# Shaping an antibody interface against ribonuclease VapC

VapC is a bacterial ribonuclease, the toxin of a toxin-antitoxin pair. The site considered here spans neighboring helices and loops, mixing charged side chains, hydrophobic patches and exposed backbone.

Target sequence: MASFFVDTNVFLRFLTNDDPAKAKRAETLFRDALRGKVKLATSLLVIAEIVWTLESFYKLEKSDIAAKVEKILNTPNLFCPETPLLFMALDLYVHANIDFVDAYNAFHMKEQGLTEILTYDRKHFARIPWVQIGEL

Starting antibody Fv: VH: EVQLVQSGGDLVQPGGSLRLSCAVSGFTFRNFYYTWVRQAPGRGLEWVSLILLTGNKFYADSVKGRFTISRDNSKNTLYLQMNSLRVEDTAVYYCARQNDYRSSAYSFAYWGQGTLVTVSS VL: DIQMTQSPSALSASVGDRVTITCQASQDVYDYLNWYQQKPGKAPKLLIYDASNLQTGVPSRFSGGGSGTDFTFTISSLQPEDIATYYCHQFVSGDWTFGQGTKVELK

All structures and binding outcomes here are computed predictions, and none comes from an experiment. Residues are numbered sequentially along each chain, without an antibody numbering scheme.

At the start, the heavy chain covers target Asp91 and His95 and reaches Pro129, while the light chain lies along target Arg122 to Val131. Each variant is made from, and compared with, the best design so far, called the incumbent.

## The Asp91 helix and the Lys123 patch

Heavy-chain L53A and Y101N with light-chain Y32L leave predicted affinity about the same, so the incumbent stays. The smaller heavy-chain residues give up packing against target Val94 and His95, and light-chain Leu32 has no hydroxyl to bond with the target's Lys123 backbone. New light-chain contacts with target Lys123 and Gln132 may compensate.

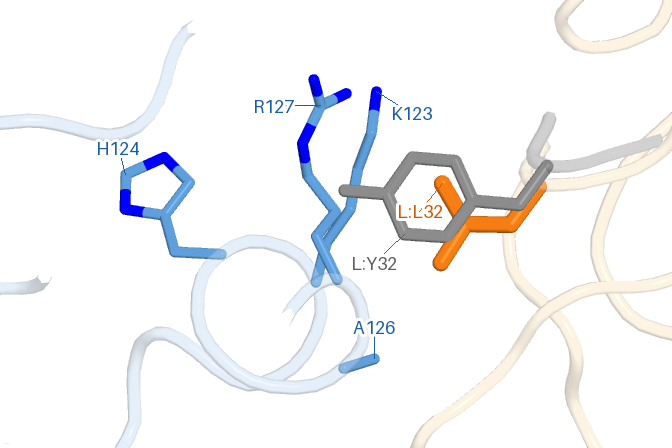
Light-chain Y32L beside target Lys123, Ala126 and Arg127, with the old side chain gray, the new one orange and target residues blue. Dashes in these pictures mark polar contacts in a single prediction; the text goes by what most predictions agree on, which may be fewer bonds.

Heavy-chain N31H, L53Y, A105N and Y106M are predicted to destabilize the complex severely. No reliable pose emerges. Larger side chains may crowd target His95 and Ala96, and methionine lacks the ring that lay against target Arg127 and Pro129.

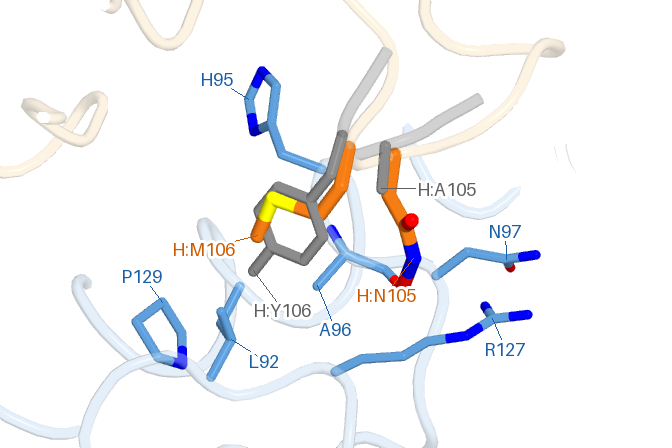
Heavy-chain Y106M and A105N near target Ala96, Arg127 and Pro129.

Heavy-chain N31T with light-chain Y30P and S93A ranks far lower. Its placement is uncertain, but proline removes an aromatic cover from target Arg122, Lys123 and Ala126, while alanine drops the hydroxyl that bonded to the target's Val131 backbone.

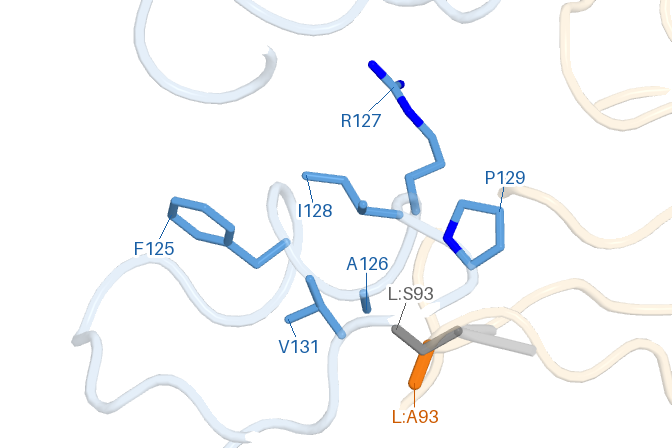
Light-chain S93A, laid onto the incumbent's pose, near target Ala126 and Val131.

Heavy-chain L53V and T54Y with light-chain V92I are predicted to boost binding, and this variant becomes the incumbent. Heavy-chain Tyr54 trades threonine's side-chain hydrogen bond to target Asp91 for one to Glu70, and rests against target Phe87 instead of Met88. The other replacements keep their contacts, so tyrosine's reach is a plausible cause, though it is not tested alone.

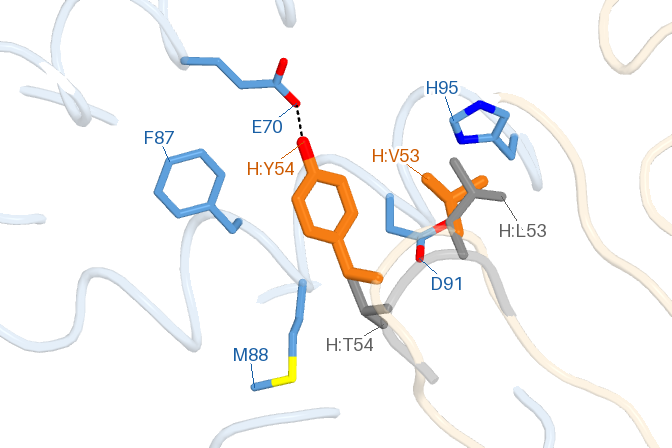
Heavy-chain T54Y and L53V with target Glu70, Phe87, Asp91 and His95.

Combining heavy-chain Y54L with light-chain D31A and Y32M is computed to be strongly unfavorable. There is no dependable structure to inspect, but all three remove polar groups, which had supplied a salt bridge to target Lys123 and hydrogen bonds to target Glu70, Lys123 and Arg127.

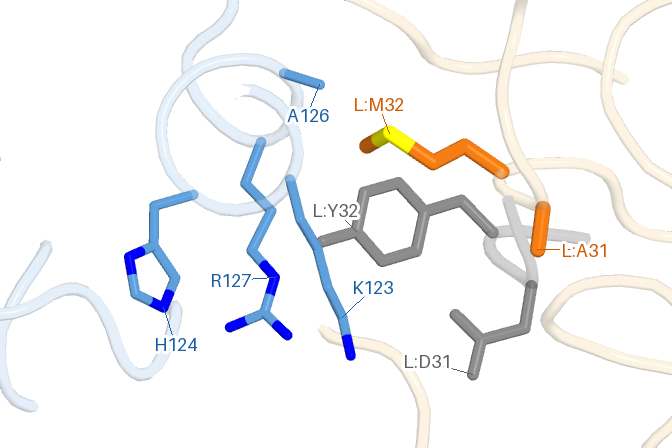
Light-chain Y32M and D31A near target Lys123 and Arg127.

Heavy-chain Y54S and Y101N with light-chain F91Y rank about level with the incumbent and are not kept. Heavy-chain Ser54 loses target Glu70 and Phe87 but bonds to Asp91 as threonine did, suggesting that a small hydroxyl residue also suits this spot. Heavy-chain Asn101 lets go of the target, and light-chain Tyr91 only grazes it.

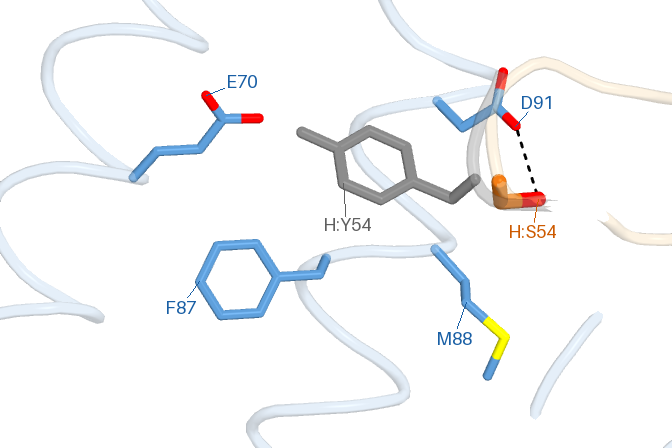
Heavy-chain Y54S among target Glu70, Phe87, Met88 and Asp91.

## The light-chain loops and heavy-chain CDR2

Predicted affinity is much lower with light-chain Y30H, S93T and G94L. Histidine makes only glancing contact where tyrosine lay across target Arg122, Lys123 and Ala126, and the neighboring salt bridge to Lys123 disappears. Threonine bonds to target Pro129 in place of Ala126 and Val131. Leucine's added packing on Pro129 apparently cannot make up the difference.

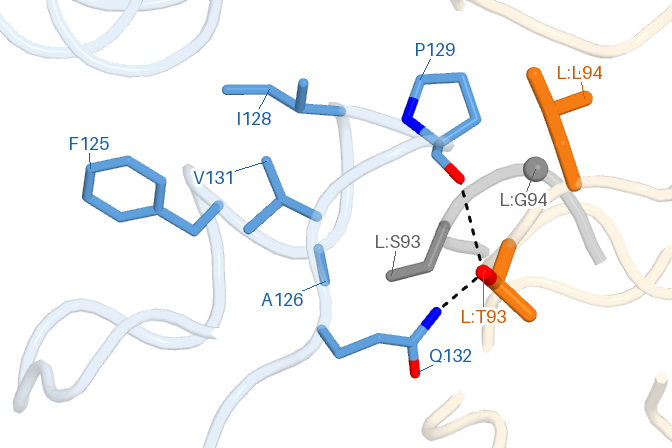
Light-chain S93T and G94L beside target Ala126, Pro129 and Val131.

Heavy-chain V53I with light-chain Y30F and Y32H is predicted to diminish binding sharply. Packing largely survives, but light-chain His32 misses the bond to the target's Lys123 backbone, and heavy-chain Tyr33 and Tyr54 lose hydrogen bonding to target Asp91. Similar shape may not be enough here.

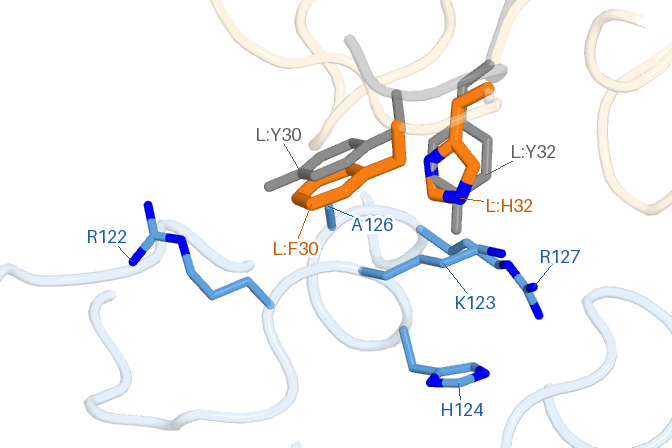
Light-chain Y32H and Y30F against target Arg122, Lys123 and Arg127.

The variant carrying heavy-chain Y54F, N56D, F58L and Y106L ranks far below the incumbent. It cannot be placed with confidence. Possible causes include losing the hydroxyl that reached target Glu70 and the rings that met target Arg127, Pro129 and Trp130.

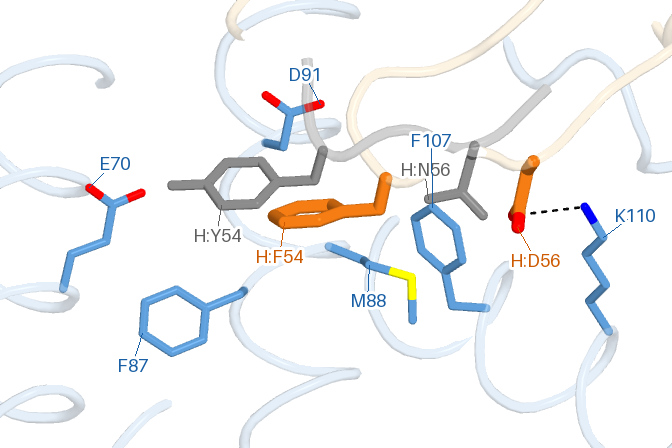
Heavy-chain Y54F and N56D near target Glu70, Phe87 and Phe107.

Heavy-chain L52R and V53N with light-chain D31Q and S93F are predicted to destabilize the complex greatly. The pose is unresolved, leaving only chemical inference: glutamine cannot keep the salt bridge to target Lys123, and phenylalanine puts bulk where serine fitted against the target's backbone.

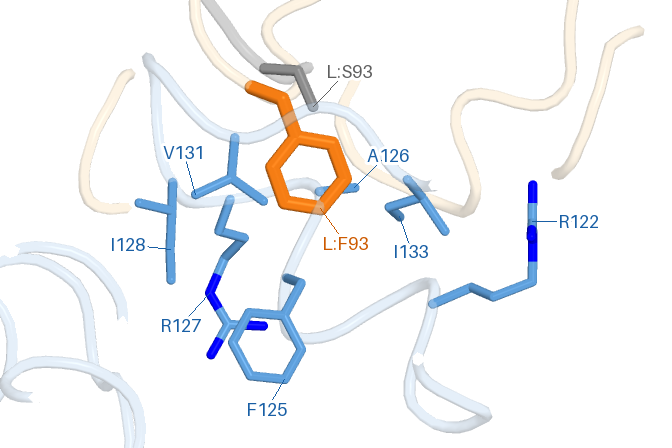
Light-chain S93F, overlaid on the incumbent's pose, near target Ala126 and Val131.

Heavy-chain L52G and Y54K with light-chain Y30F are computed to be highly unfavorable. The contacts do not explain this: lysine forms a salt bridge with target Glu70, phenylalanine preserves tyrosine's packing, and glycine replaces a residue that hardly met the target.

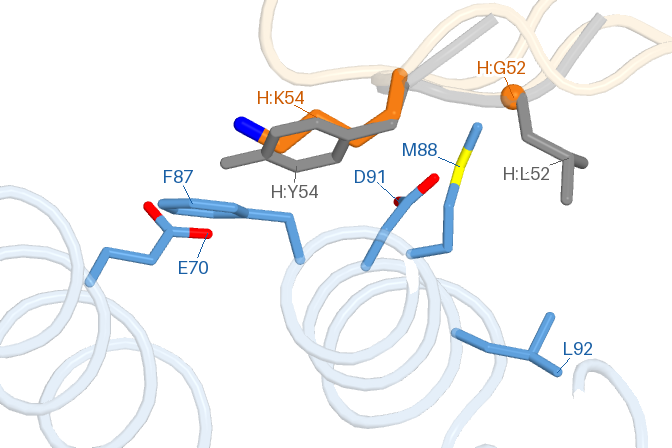
Heavy-chain Y54K and L52G with target Glu70, Asp91 and Leu92.

## Around target Phe107 and Trp130

Predicted affinity is lower with heavy-chain N56M and F58I plus light-chain Y30Q. Methionine extends from target Phe107 to Lys110 and Trp130, but isoleucine loses Trp130. Glutamine bonds to the target's Arg122 backbone while covering less than tyrosine did, and the salt bridge to target Lys123 breaks. These losses seem to outweigh the gains.

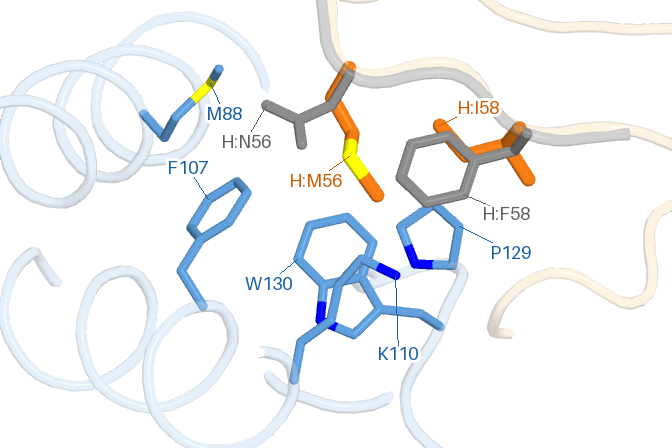
Heavy-chain N56M and F58I beside target Phe107, Pro129 and Trp130.

Heavy-chain L52Y, F58D and Y101S make little difference to predicted binding, and the incumbent remains. Tyrosine picks up target Leu92 and Trp130 as aspartate releases Trp130, perhaps an even exchange. Serine loses target Val94 and His95, again suggesting that heavy-chain Tyr101 is dispensable.

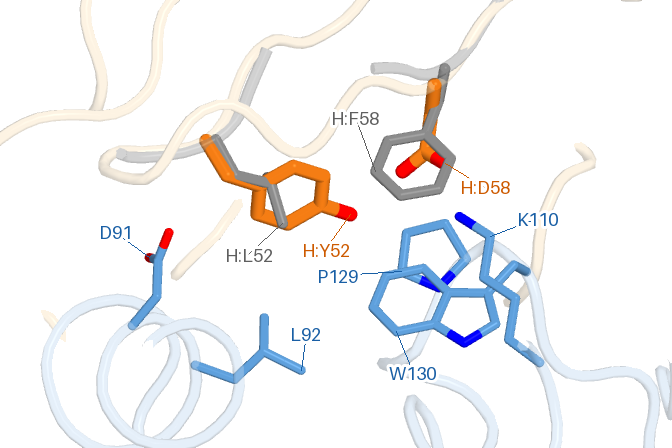
Heavy-chain F58D and L52Y near target Leu92, Pro129 and Trp130.

Heavy-chain Y54T, N56V and S103G with light-chain I92V rank higher and are carried forward. Two are reversions, with heavy-chain Thr54 regaining its side-chain bond to target Asp91. Heavy-chain Val56 touches both target Met88 and Phe107, a hydrophobic pair that plausibly suits it better than asparagine. Glycine may let its loop rearrange, as heavy-chain Tyr101 leaves target Val94 and His95. No replacement can be credited alone.

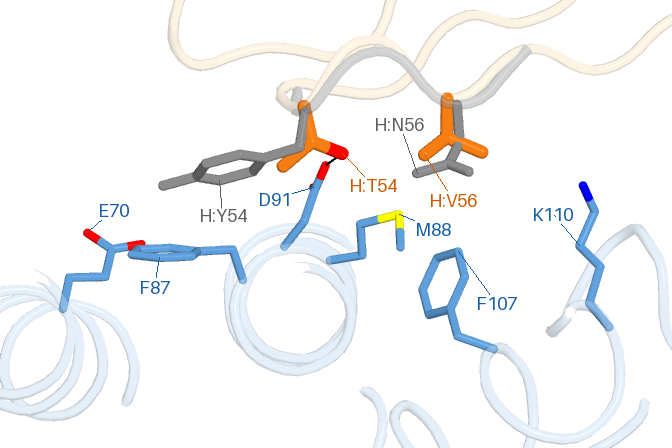
Heavy-chain Y54T and N56V with target Met88, Asp91 and Phe107.

## Around target His95

Heavy-chain Y33W, Q98E and R102E are predicted to stabilize the complex, giving a new incumbent. Tryptophan keeps a hydrogen bond to target Asp91, and its broader ring adds Leu92. Heavy-chain Glu98 bonds to the side chain of target His95, where glutamine met the backbone. Heavy-chain Glu102 trades arginine's bond to His95 for bonds to target Lys62 and Ser63, despite the like charge of target Glu61 nearby.

Heavy-chain Asn31 loses its His95 bond, but heavy-chain residues 103 to 105 now pair with the backbone of target Val94 and His95. A better seated loop may therefore share in the gain.

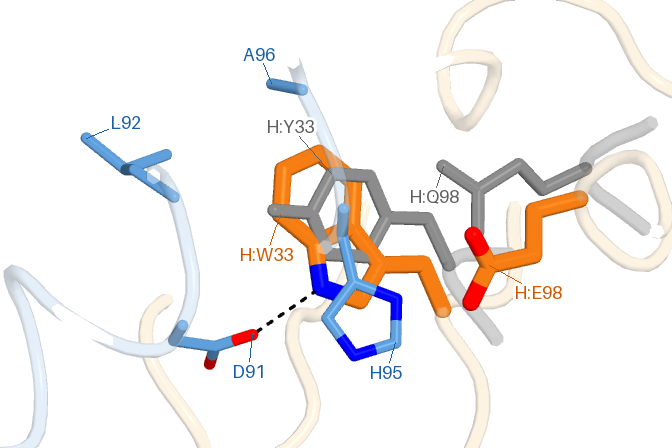
Heavy-chain Y33W and Q98E around target Asp91, Leu92, His95 and Ala96.

## The interface as a whole

This variant is the best overall, with predicted affinity far higher than at the start. It carries heavy-chain Y33W, L53V, N56V, Q98E, R102E and S103G, with the original light chain.

Final design: VH: EVQLVQSGGDLVQPGGSLRLSCAVSGFTFRNFWYTWVRQAPGRGLEWVSLILVTGVKFYADSVKGRFTISRDNSKNTLYLQMNSLRVEDTAVYYCARENDYEGSAYSFAYWGQGTLVTVSS VL: DIQMTQSPSALSASVGDRVTITCQASQDVYDYLNWYQQKPGKAPKLLIYDASNLQTGVPSRFSGGGSGTDFTFTISSLQPEDIATYYCHQFVSGDWTFGQGTKVELK

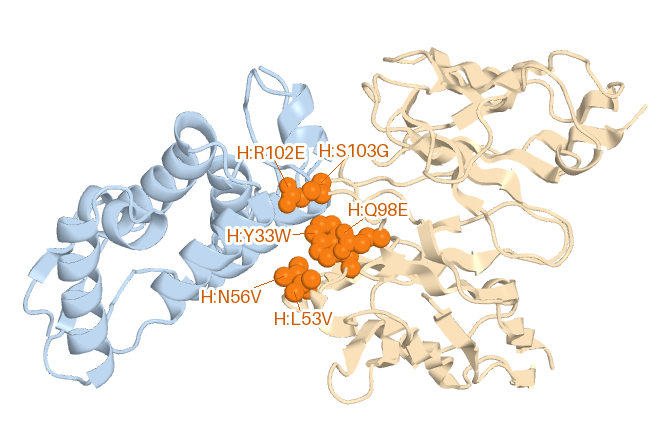
The final complex, with the target pale blue, the binder pale orange and side chains that differ from the start as orange spheres.

Because replacements always come in groups, individual preferences remain inferences. On the heavy chain, the predictions favor a broad aromatic at 33 and a hydrogen-bond acceptor at 98 around target His95, compact hydrophobic residues at 53 and 56, and a hydroxyl at 54. They also favor Glu102 and Gly103 in a loop that pairs with the target's backbone. Heavy-chain Tyr106 is worth keeping against target Arg127 and Pro129, whereas position 101 tolerates small polar residues.

On the light chain, the predictions favor tyrosines at 30 and 32 over target Lys123 and Ala126, a negative charge at 31 facing Lys123, and small Ser93 and Gly94 along the target's backbone. They argue against replacing light-chain Tyr30, Asp31 or Ser93, or removing the hydroxyl at heavy-chain 54, since every variant that does so ranks lower.